Designing a nanobody against a GYD domain-containing protein

The target was a GYD domain-containing protein from Rhodobacterales, possibly a single domain of the full protein.

Target sequence: MTLQLLCSFTATDDGWQAAYDQSAETRAQAGLTQLQLWRAADEPGTVWALYGVNDRAKAQGWLDGAAQLSGGRVASASFLTTL

The binder was a nanobody of 122 residues, numbered sequentially along the chain rather than by an antibody scheme.

Starting design: QVQLQESGGGLVQAGGSLRLSCAASGTTSNIRYSGWYRQAPGKERELVAGISTTGFTNYADSVKGRFTISRDNAKNTVYLQMNSLKPEDTAVYYCAVARKVSRSSFRYDPYWGQGTQVTVSS

The two are predicted to dock like this:
């Protein structure tokens, strides 16, 4: 994979993990493959995710909307390439 | 700053069709994503369909092939064409949009409509 997306989520809700898991199909439709999911060790309300990106325009569409409207809120996003 | 007006809900027999409309007014520049969500009694709100300005569309598995989302940019209106309706489609349907607030920061504001009832009788 040559394009990746690193996101952080504000995940202070008790139900964040269940809502995140239930949105897996929406992420798949956006061409995202989950590579990693972490909780920040020193900021327990913050989750980090790394995705492989199949389609940048679809991933951007997800960031613009589906990621903002339900299932936890994306607080930051960076598209990355491997050095 | 964004007002959403939903219309087109109602009562329909199974196998029938409905078309929902959601007209946006107010500060409608930078709306980047529009979606339809639904909530049936005793269930959590779920995504039905969404469309972005980049052409990304997504659908719940339960409505794929039956529902179509589309957008008329000139009217700032998003449509949900619902065909082959089933009793399990009965729910309150909500329009929602995500508006990008600042081009220099990663920030979006969500806006939600009041909902429109769709009832599908068998």
């Amino acid at each position: 994979m040559t394009l990746q997306l690193l996101c952080s989520f504000t995940a202070t809700d008790d139900g964040w993990q269940a809502a995140y898991d239930q949105s897996a199909e929406t992420r798949a439709q956006a061409g995202l493959t989950q590579l990693q999911l972490w909780r920040a060790a020193d900021e327990p309300g913050t989750v980090w995710a790394l995705y492989g990106v199949n389609d940048r325009a679809k991933a951007q569409g997800w960031l613009d909307g589906a990621a903002q409207l339900s299932g936890g809120r994306v607080a930051s996003a960076s598209f990355l390439t491997t050095l | 700053q964004v007002q959403l007006q939903e219309s087109g809900g109602g009562l329909v027999q199974a196998g029938g069709s409905l078309r929902l409309s959601c007209a946006a007014s107010g500060t409608t520049s930078n709306i980047r994503y529009s979606g339809w969500y639904r909530q049936a009694p005793g269930k959590e709100r779920e995504l039905v369909a969404g469309i972005s300005t980049t052409g990304f569309t997504n659908y719940a598995d339960s409505v794929k092939g039956r529902f179509t989302i589309s957008r008329d940019n000139a009217k700032n209106t998003v449509y949900l064409q619902m065909n082959s309706l089933k009793p399990e489609d009965t729910a309150v349907y909500y329009c929602a949009v995500a508006r990008k607030v600042s081009r220099s920061s990663f920030r979006y504001d969500p806006y939600w409509g009041q909902g429109t009832q769709v009832t599908v009788s068998s």

The site on the target comprised a helical stretch from Gln22 to Ala30, another from Ala57 to Leu69, and the loop and strand that followed, ending at Ala77. All structures and binding effects here were computed estimates, and only experiments could confirm them. Each candidate was made from the running best, initially the starting design, and compared with it.

The first candidate, F106S, replaced the binder's Phe106 in CDR3, which lay against target Leu63 and the stretch from Val74 to Ala77. It scored far below the starting design. No reliable binding pose emerged, probably because a small polar serine could not cover this largely nonpolar patch.

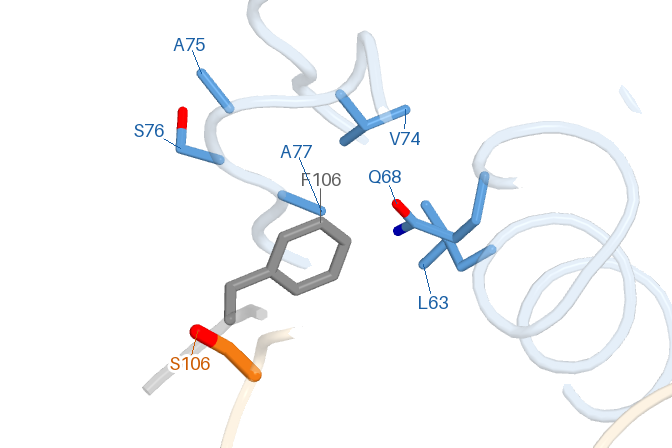
F106S near target Leu63 and Val74 to Ala77, with the old side chain gray, the new one orange and target residues blue. Here and below, any dashes link polar atoms that lie close in one sampled model; the text follows the consensus of the predictions, so the two can differ.

N58T changed the binder's Asn58 in CDR2, which rested on target Thr26 and Gln29. The substitution was predicted to be very harmful. Threonine only grazed those residues, suggesting that its branched shape reached them less well.

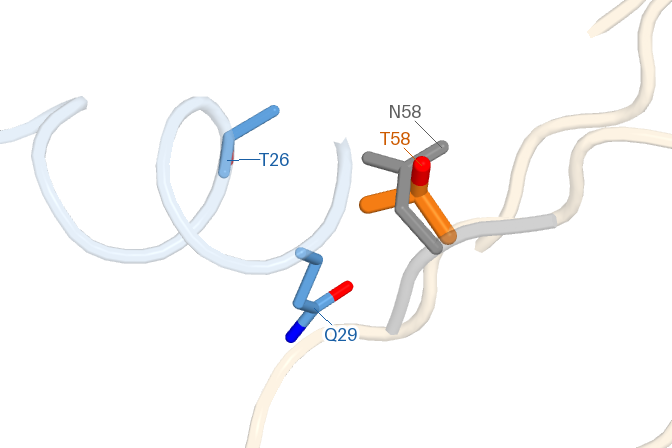
N58T with target Thr26 and Gln29.

A98V enlarged the binder's Ala98 in CDR3, whose only partner was target Leu69. This candidate scored above the starting design and became the running best. Valine kept Leu69 and also reached target Asp64, Gly65 and Gln68, while framework Leu47 gained contact with target Thr26. The extra methyl groups probably filled space over the helix, where glycine left room.

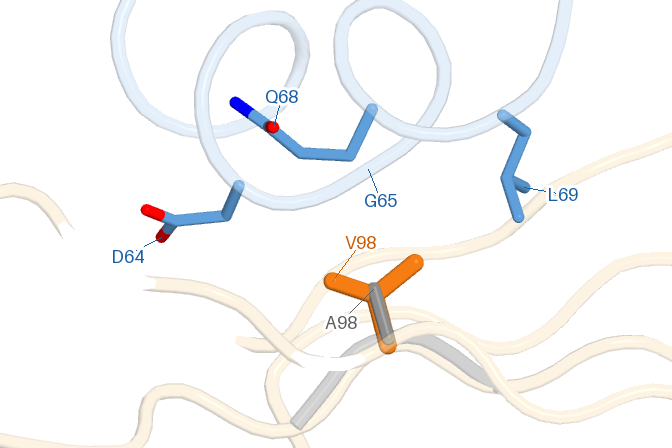
A98V with target Asp64, Gly65, Gln68 and Leu69.

N58I/F106W/Y108R altered the binder's Asn58, then touching target Gln29; Phe106, on its strand patch; and Tyr108, which lay against target Asp64 and Gln68 and hydrogen-bonded to Asp64 and, through backbone, to Arg73. The score fell far below the running best. Isoleucine touched Thr26 instead, tryptophan gained a backbone hydrogen bond with Gln68 but lost Leu63, and arginine formed a salt bridge with Asp64. CDR2 also lost contact with target Ala57 and Gly61, so the binder may have shifted, though no single substitution could be blamed.

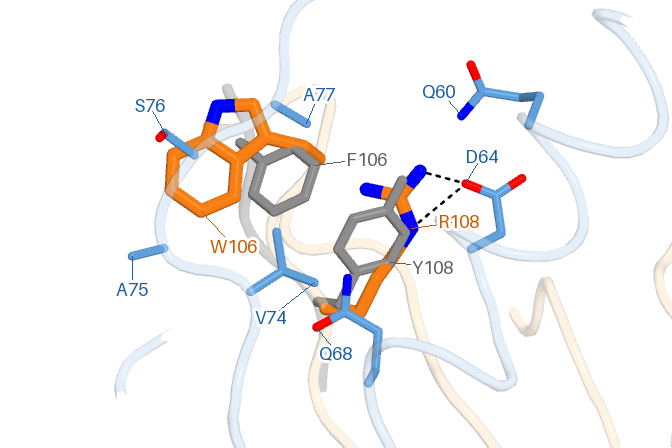
F106W/Y108R with target Asp64, Gln68 and Val74 to Ala77.

Y33R replaced the binder's Tyr33 in CDR1, whose ring lay over target Gly65 and Leu69. It was predicted to be severely harmful, leaving no dependable pose. A flexible, charged chain was probably a poor substitute for a flat ring on this nonpolar helix face.

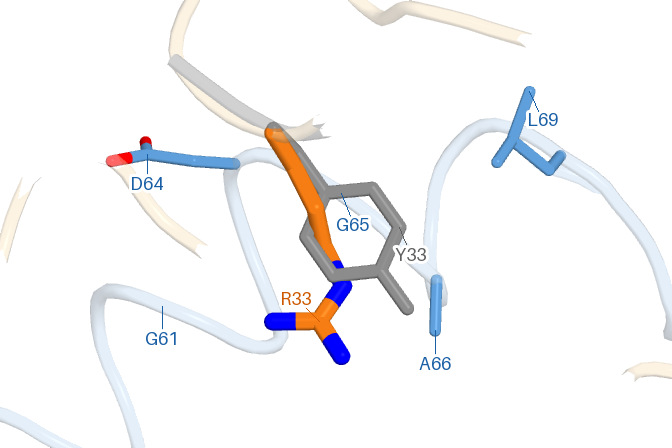
Y33R, overlaid on the earlier pose, with target Gly65, Ala66 and Leu69.

T54N/F56Y/Y59F reworked CDR2. The binder's Thr54 touched target Ala57 and Gln60 and hydrogen-bonded to the Ala57 backbone, Phe56 nestled among target Gln29, Ala30, Lys58, Gly61 and Trp62, and the Tyr59 backbone bonded to Gln29. The combination scored above the running best and was carried forward. Asn54 and Phe59 preserved those hydrogen bonds, and Tyr56 added one to the Ala30 backbone, although several packing contacts disappeared. Anchoring the ring by its hydroxyl was a plausible benefit, but the effect was not isolated.

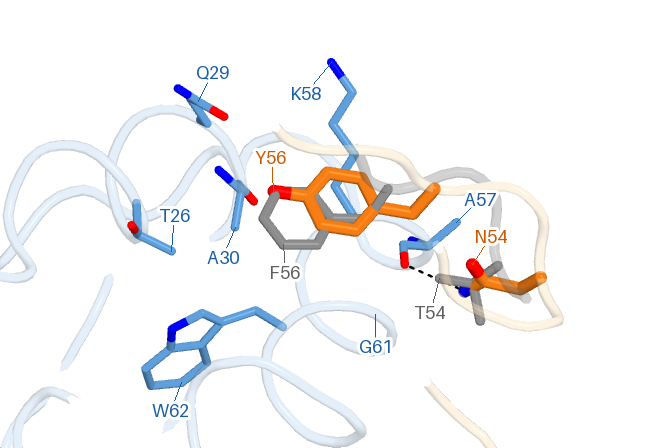
F56Y/T54N with target Gln29, Ala30, Ala57, Lys58 and Gly61.

Y108K exchanged the binder's Tyr108, the partner of target Asp64, Gln68 and Arg73, for lysine. The candidate scored far below the running best. Lysine formed a salt bridge with Asp64, but the Arg73 bond vanished, Tyr56 lost its bond to target Ala30, and the binder's Arg107 came near the like-charged Arg73. An exposed ion pair apparently could not replace the tyrosine's fit.

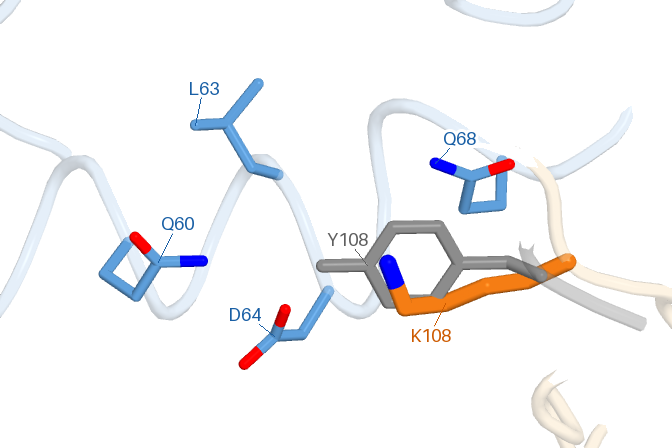
Y108K with target Leu63, Asp64 and Gln68.

Y33W/Y56F/V98E changed the binder's Tyr33, over target Gly65 and Leu69; Tyr56, bonded to target Ala30; and Val98, on the helix between Asp64 and Leu69. Together they were predicted to be very harmful. No credible pose remained to show why, though glutamate beside the acidic Asp64 was one suspect.

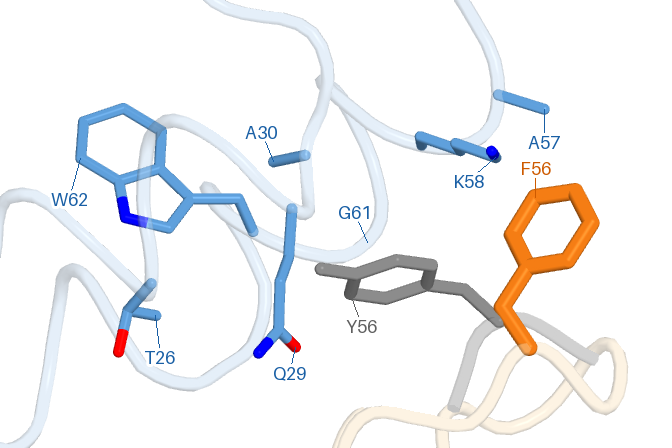
Y56F, overlaid on the earlier pose, with target Gln29, Ala30, Lys58 and Gly61.

S104R changed the binder's Ser104, a CDR3 residue with no lasting target contact. It was predicted to be harmless but no improvement, and was not kept. Arginine found no steady partner either, consistent with a position outside the interface.

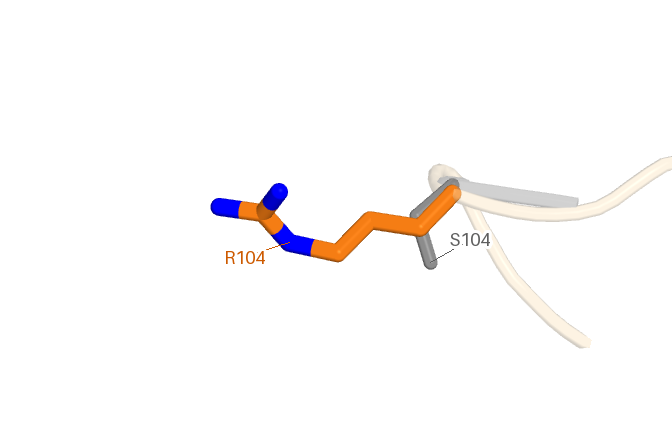
S104R, with no target residue close enough to draw.

Y108F removed the hydroxyl from the binder's Tyr108, which hydrogen-bonded to target Asp64. The result scored below the running best. The ring still lay against Asp64 and Gln68, but the bonds to Asp64 and Arg73 were gone. Since lysine had done far worse, both ring and hydroxyl seemed to contribute.

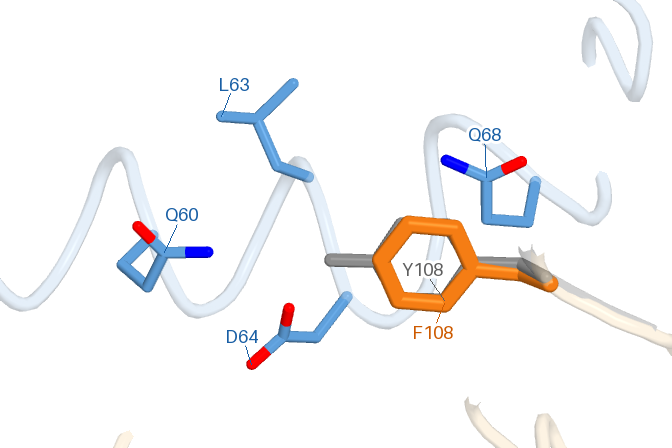
Y108F with target Leu63, Asp64 and Gln68.

F106K put lysine in place of the binder's Phe106, which covered target Leu63 and the strand. This was predicted to be harmful. Lysine made no steady contact, and Tyr108 lost its backbone bond to target Arg73. The charged tip probably preferred water to the nonpolar patch.

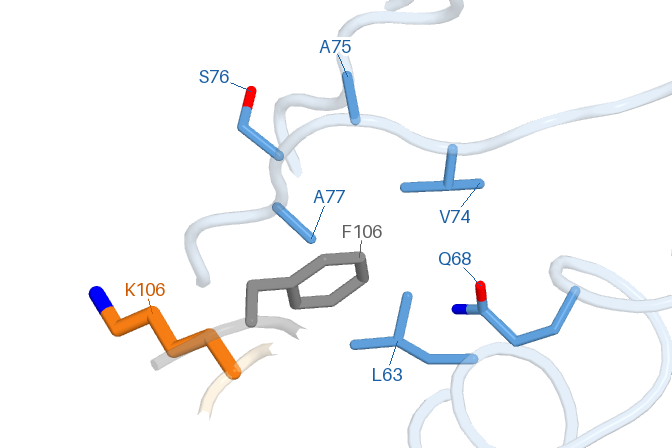
F106K with target Leu63 and Val74 to Ala77.

F59R/V98M/F106Y replaced the binder's Phe59, backbone-bonded to target Gln29, along with Val98 on the helix and Phe106 on the strand. It scored far below the running best. Arg59 kept the backbone bond, but methionine lost target Asp64 and Gly65, and tyrosine retained only Ala77, hydrogen-bonding to its backbone. Contacts with target Ala30, Leu69 and Arg73 were lost elsewhere too, so poorer overall packing probably outweighed the new bond.

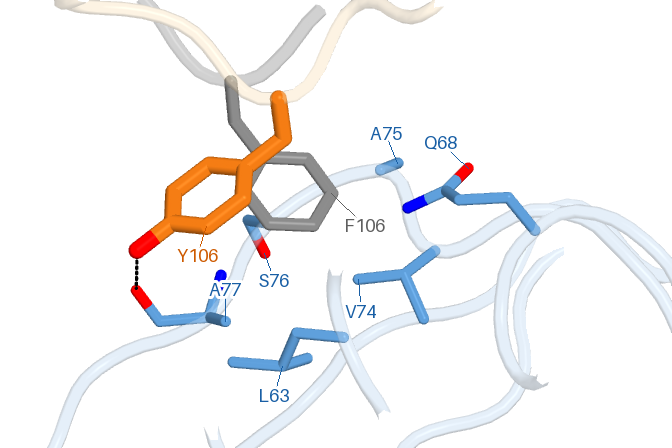
F106Y with target Leu63 and Val74 to Ala77.

Y56D replaced the binder's Tyr56, which bonded to the target's Ala30 backbone and lay against Ala30, Lys58 and Gly61. The prediction was of serious harm. Aspartate merely brushed Ala57 and Lys58; even with a lysine nearby, this spot seemed to need a ring more than a complementary charge.

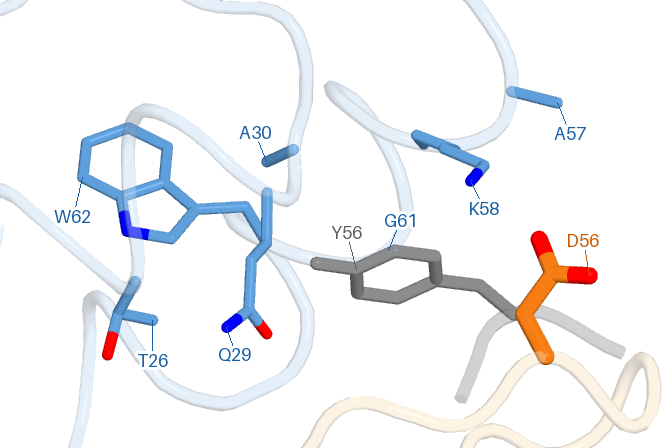
Y56D with target Ala30, Ala57, Lys58 and Gly61.

Y33N/V98I/F106L altered the binder's Tyr33 and Val98, both on target Gly65 and Leu69, and Phe106 on the strand. This candidate scored far below the running best and had no trustworthy pose. Losing two aromatic rings was a likely cause, although the substitutions could not be judged separately.

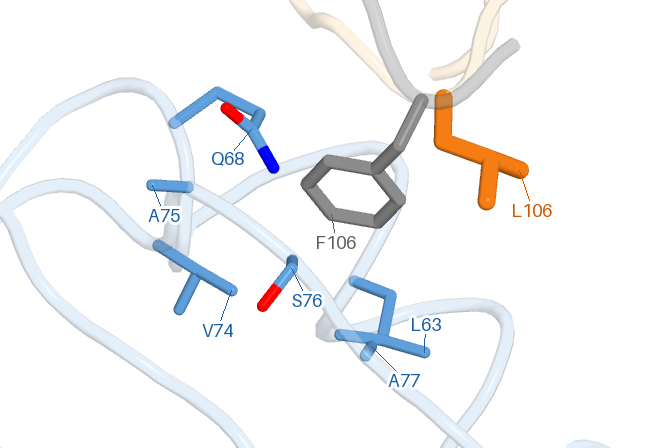
F106L, overlaid on the earlier pose, with target Leu63 and Val74 to Ala77.

R32K/Y33K/F106W changed the binder's Arg32, then salt-bridged to target Asp64, together with Tyr33 over the helix and Phe106 on the strand. The set was predicted to be highly harmful. No convincing pose was found, which echoed the earlier result of placing a positive charge at position 33 without proving the same cause.

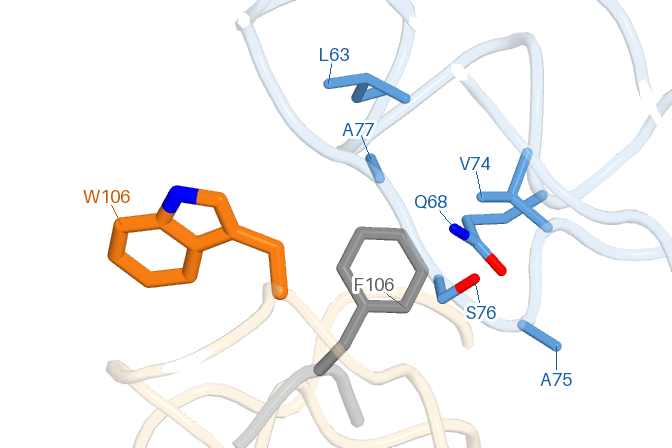
F106W with target Leu63 and Val74 to Ala77.

Y108D substituted aspartate for the binder's Tyr108, the hydrogen-bond partner of target Asp64. Its score was far below the running best, and the pose was unreliable. The substitution removed the ring and probably brought two negative charges together.

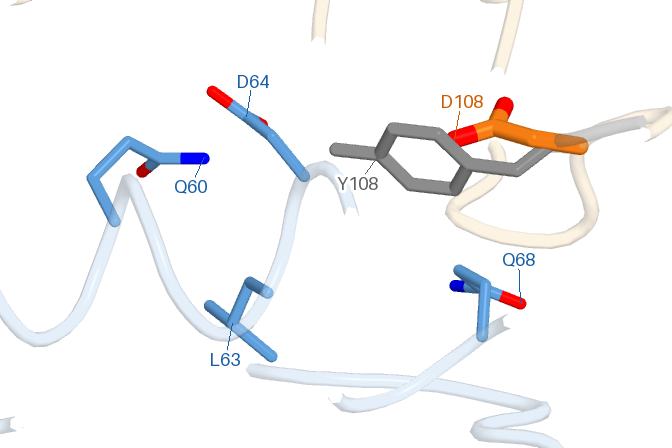
Y108D with target Leu63, Asp64 and Gln68.

S34M/S52A/T53S changed the binder's Ser34 and Thr53, neither in steady contact with the target, and Ser52, which skimmed target Gly61. The trio was predicted to be helpful and became the running best. The contacts were essentially unchanged and did not explain the gain; better support of the binder's own loops was one possibility.

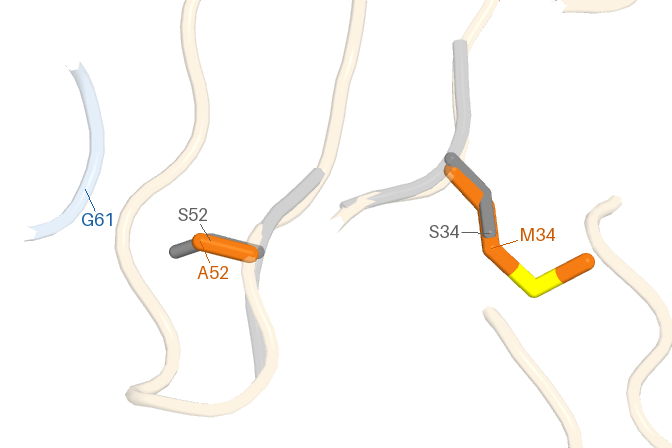
S52A/S34M with target Gly61.

A52I/N58D/F106N replaced the binder's Ala52, lightly touching target Gly61; Asn58, lightly touching target Thr26, Gln29 and Ala66; and Phe106 on the strand. It scored far below the running best. Isoleucine packed against Gly61, but aspartate remained marginal and Asn106 only grazed Ala75. Contacts from the binder's Leu47 and Tyr56 to target Thr26 and Ala30 also disappeared. Uncovering the strand patch probably contributed.

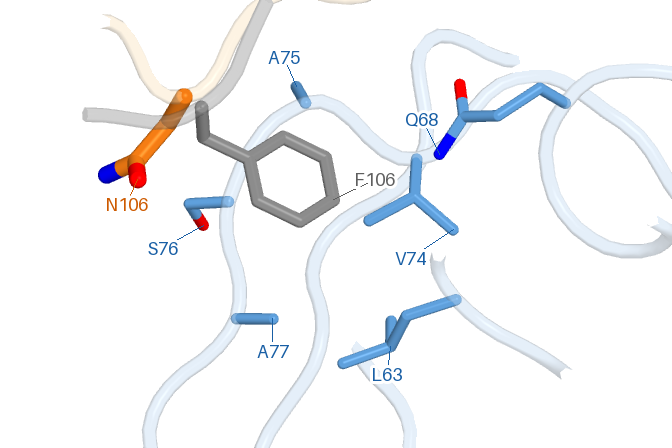
F106N with target Leu63 and Val74 to Ala77.

Y56F/F59Y/V98A restored three starting residues. The binder's Tyr56 by then bonded to the backbones of target Gln29 and Ala30, Phe59 bonded through its backbone to Gln29, and Val98 spanned the helix. The reversal was predicted to be very harmful. Tyr59 kept its bond, but Phe56 packed without hydrogen bonding and Ala98 touched only Leu69, supporting the earlier readings of positions 56 and 98.

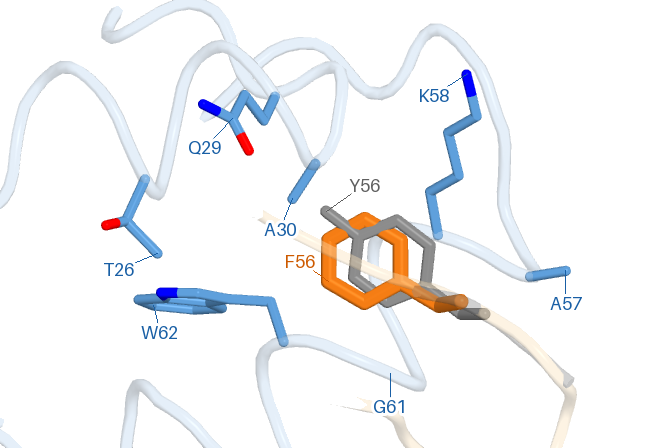
Y56F with target Gln29, Ala30, Lys58 and Gly61.

The best design overall carried S34M/S52A/T53S/T54N/F56Y/Y59F/A98V. It scored far above the starting design, with a confidently predicted interface.

Final design: QVQLQESGGGLVQAGGSLRLSCAASGTTSNIRYMGWYRQAPGKERELVAGIASNGYTNFADSVKGRFTISRDNAKNTVYLQMNSLKPEDTAVYYCAVVRKVSRSSFRYDPYWGQGTQVTVSS

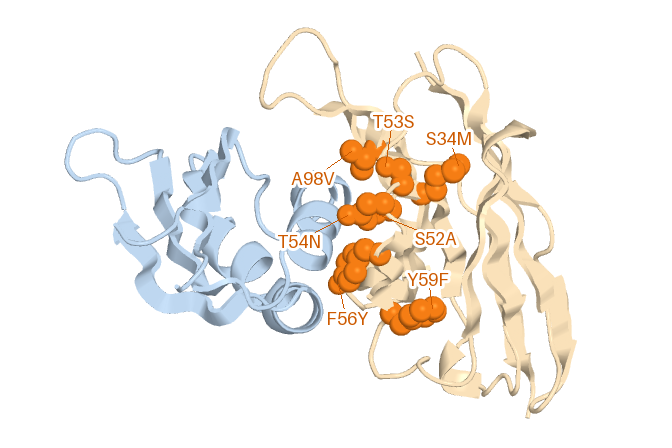
The final complex, target pale blue and binder pale orange, with side chains differing from the start as orange spheres.

The predictions favored a binder that covered this target's nonpolar surfaces with well-fitted rings. They preferred phenylalanine at binder position 106, over target Leu63 and Val74 to Ala77, and tyrosine at 33 with a compact valine at 98, over target Gly65 and Leu69. Tyrosine was also favored at 108 and, less directly, at 56, where it combined packing with hydrogen bonds to target Asp64 and to the Gln29 and Ala30 backbone, respectively. Asparagine was best retained at 58, whereas 104 tolerated arginine. The changes to avoid were shrinking the interface rings or trading them for charged side chains, even when a salt bridge with Asp64 was on offer.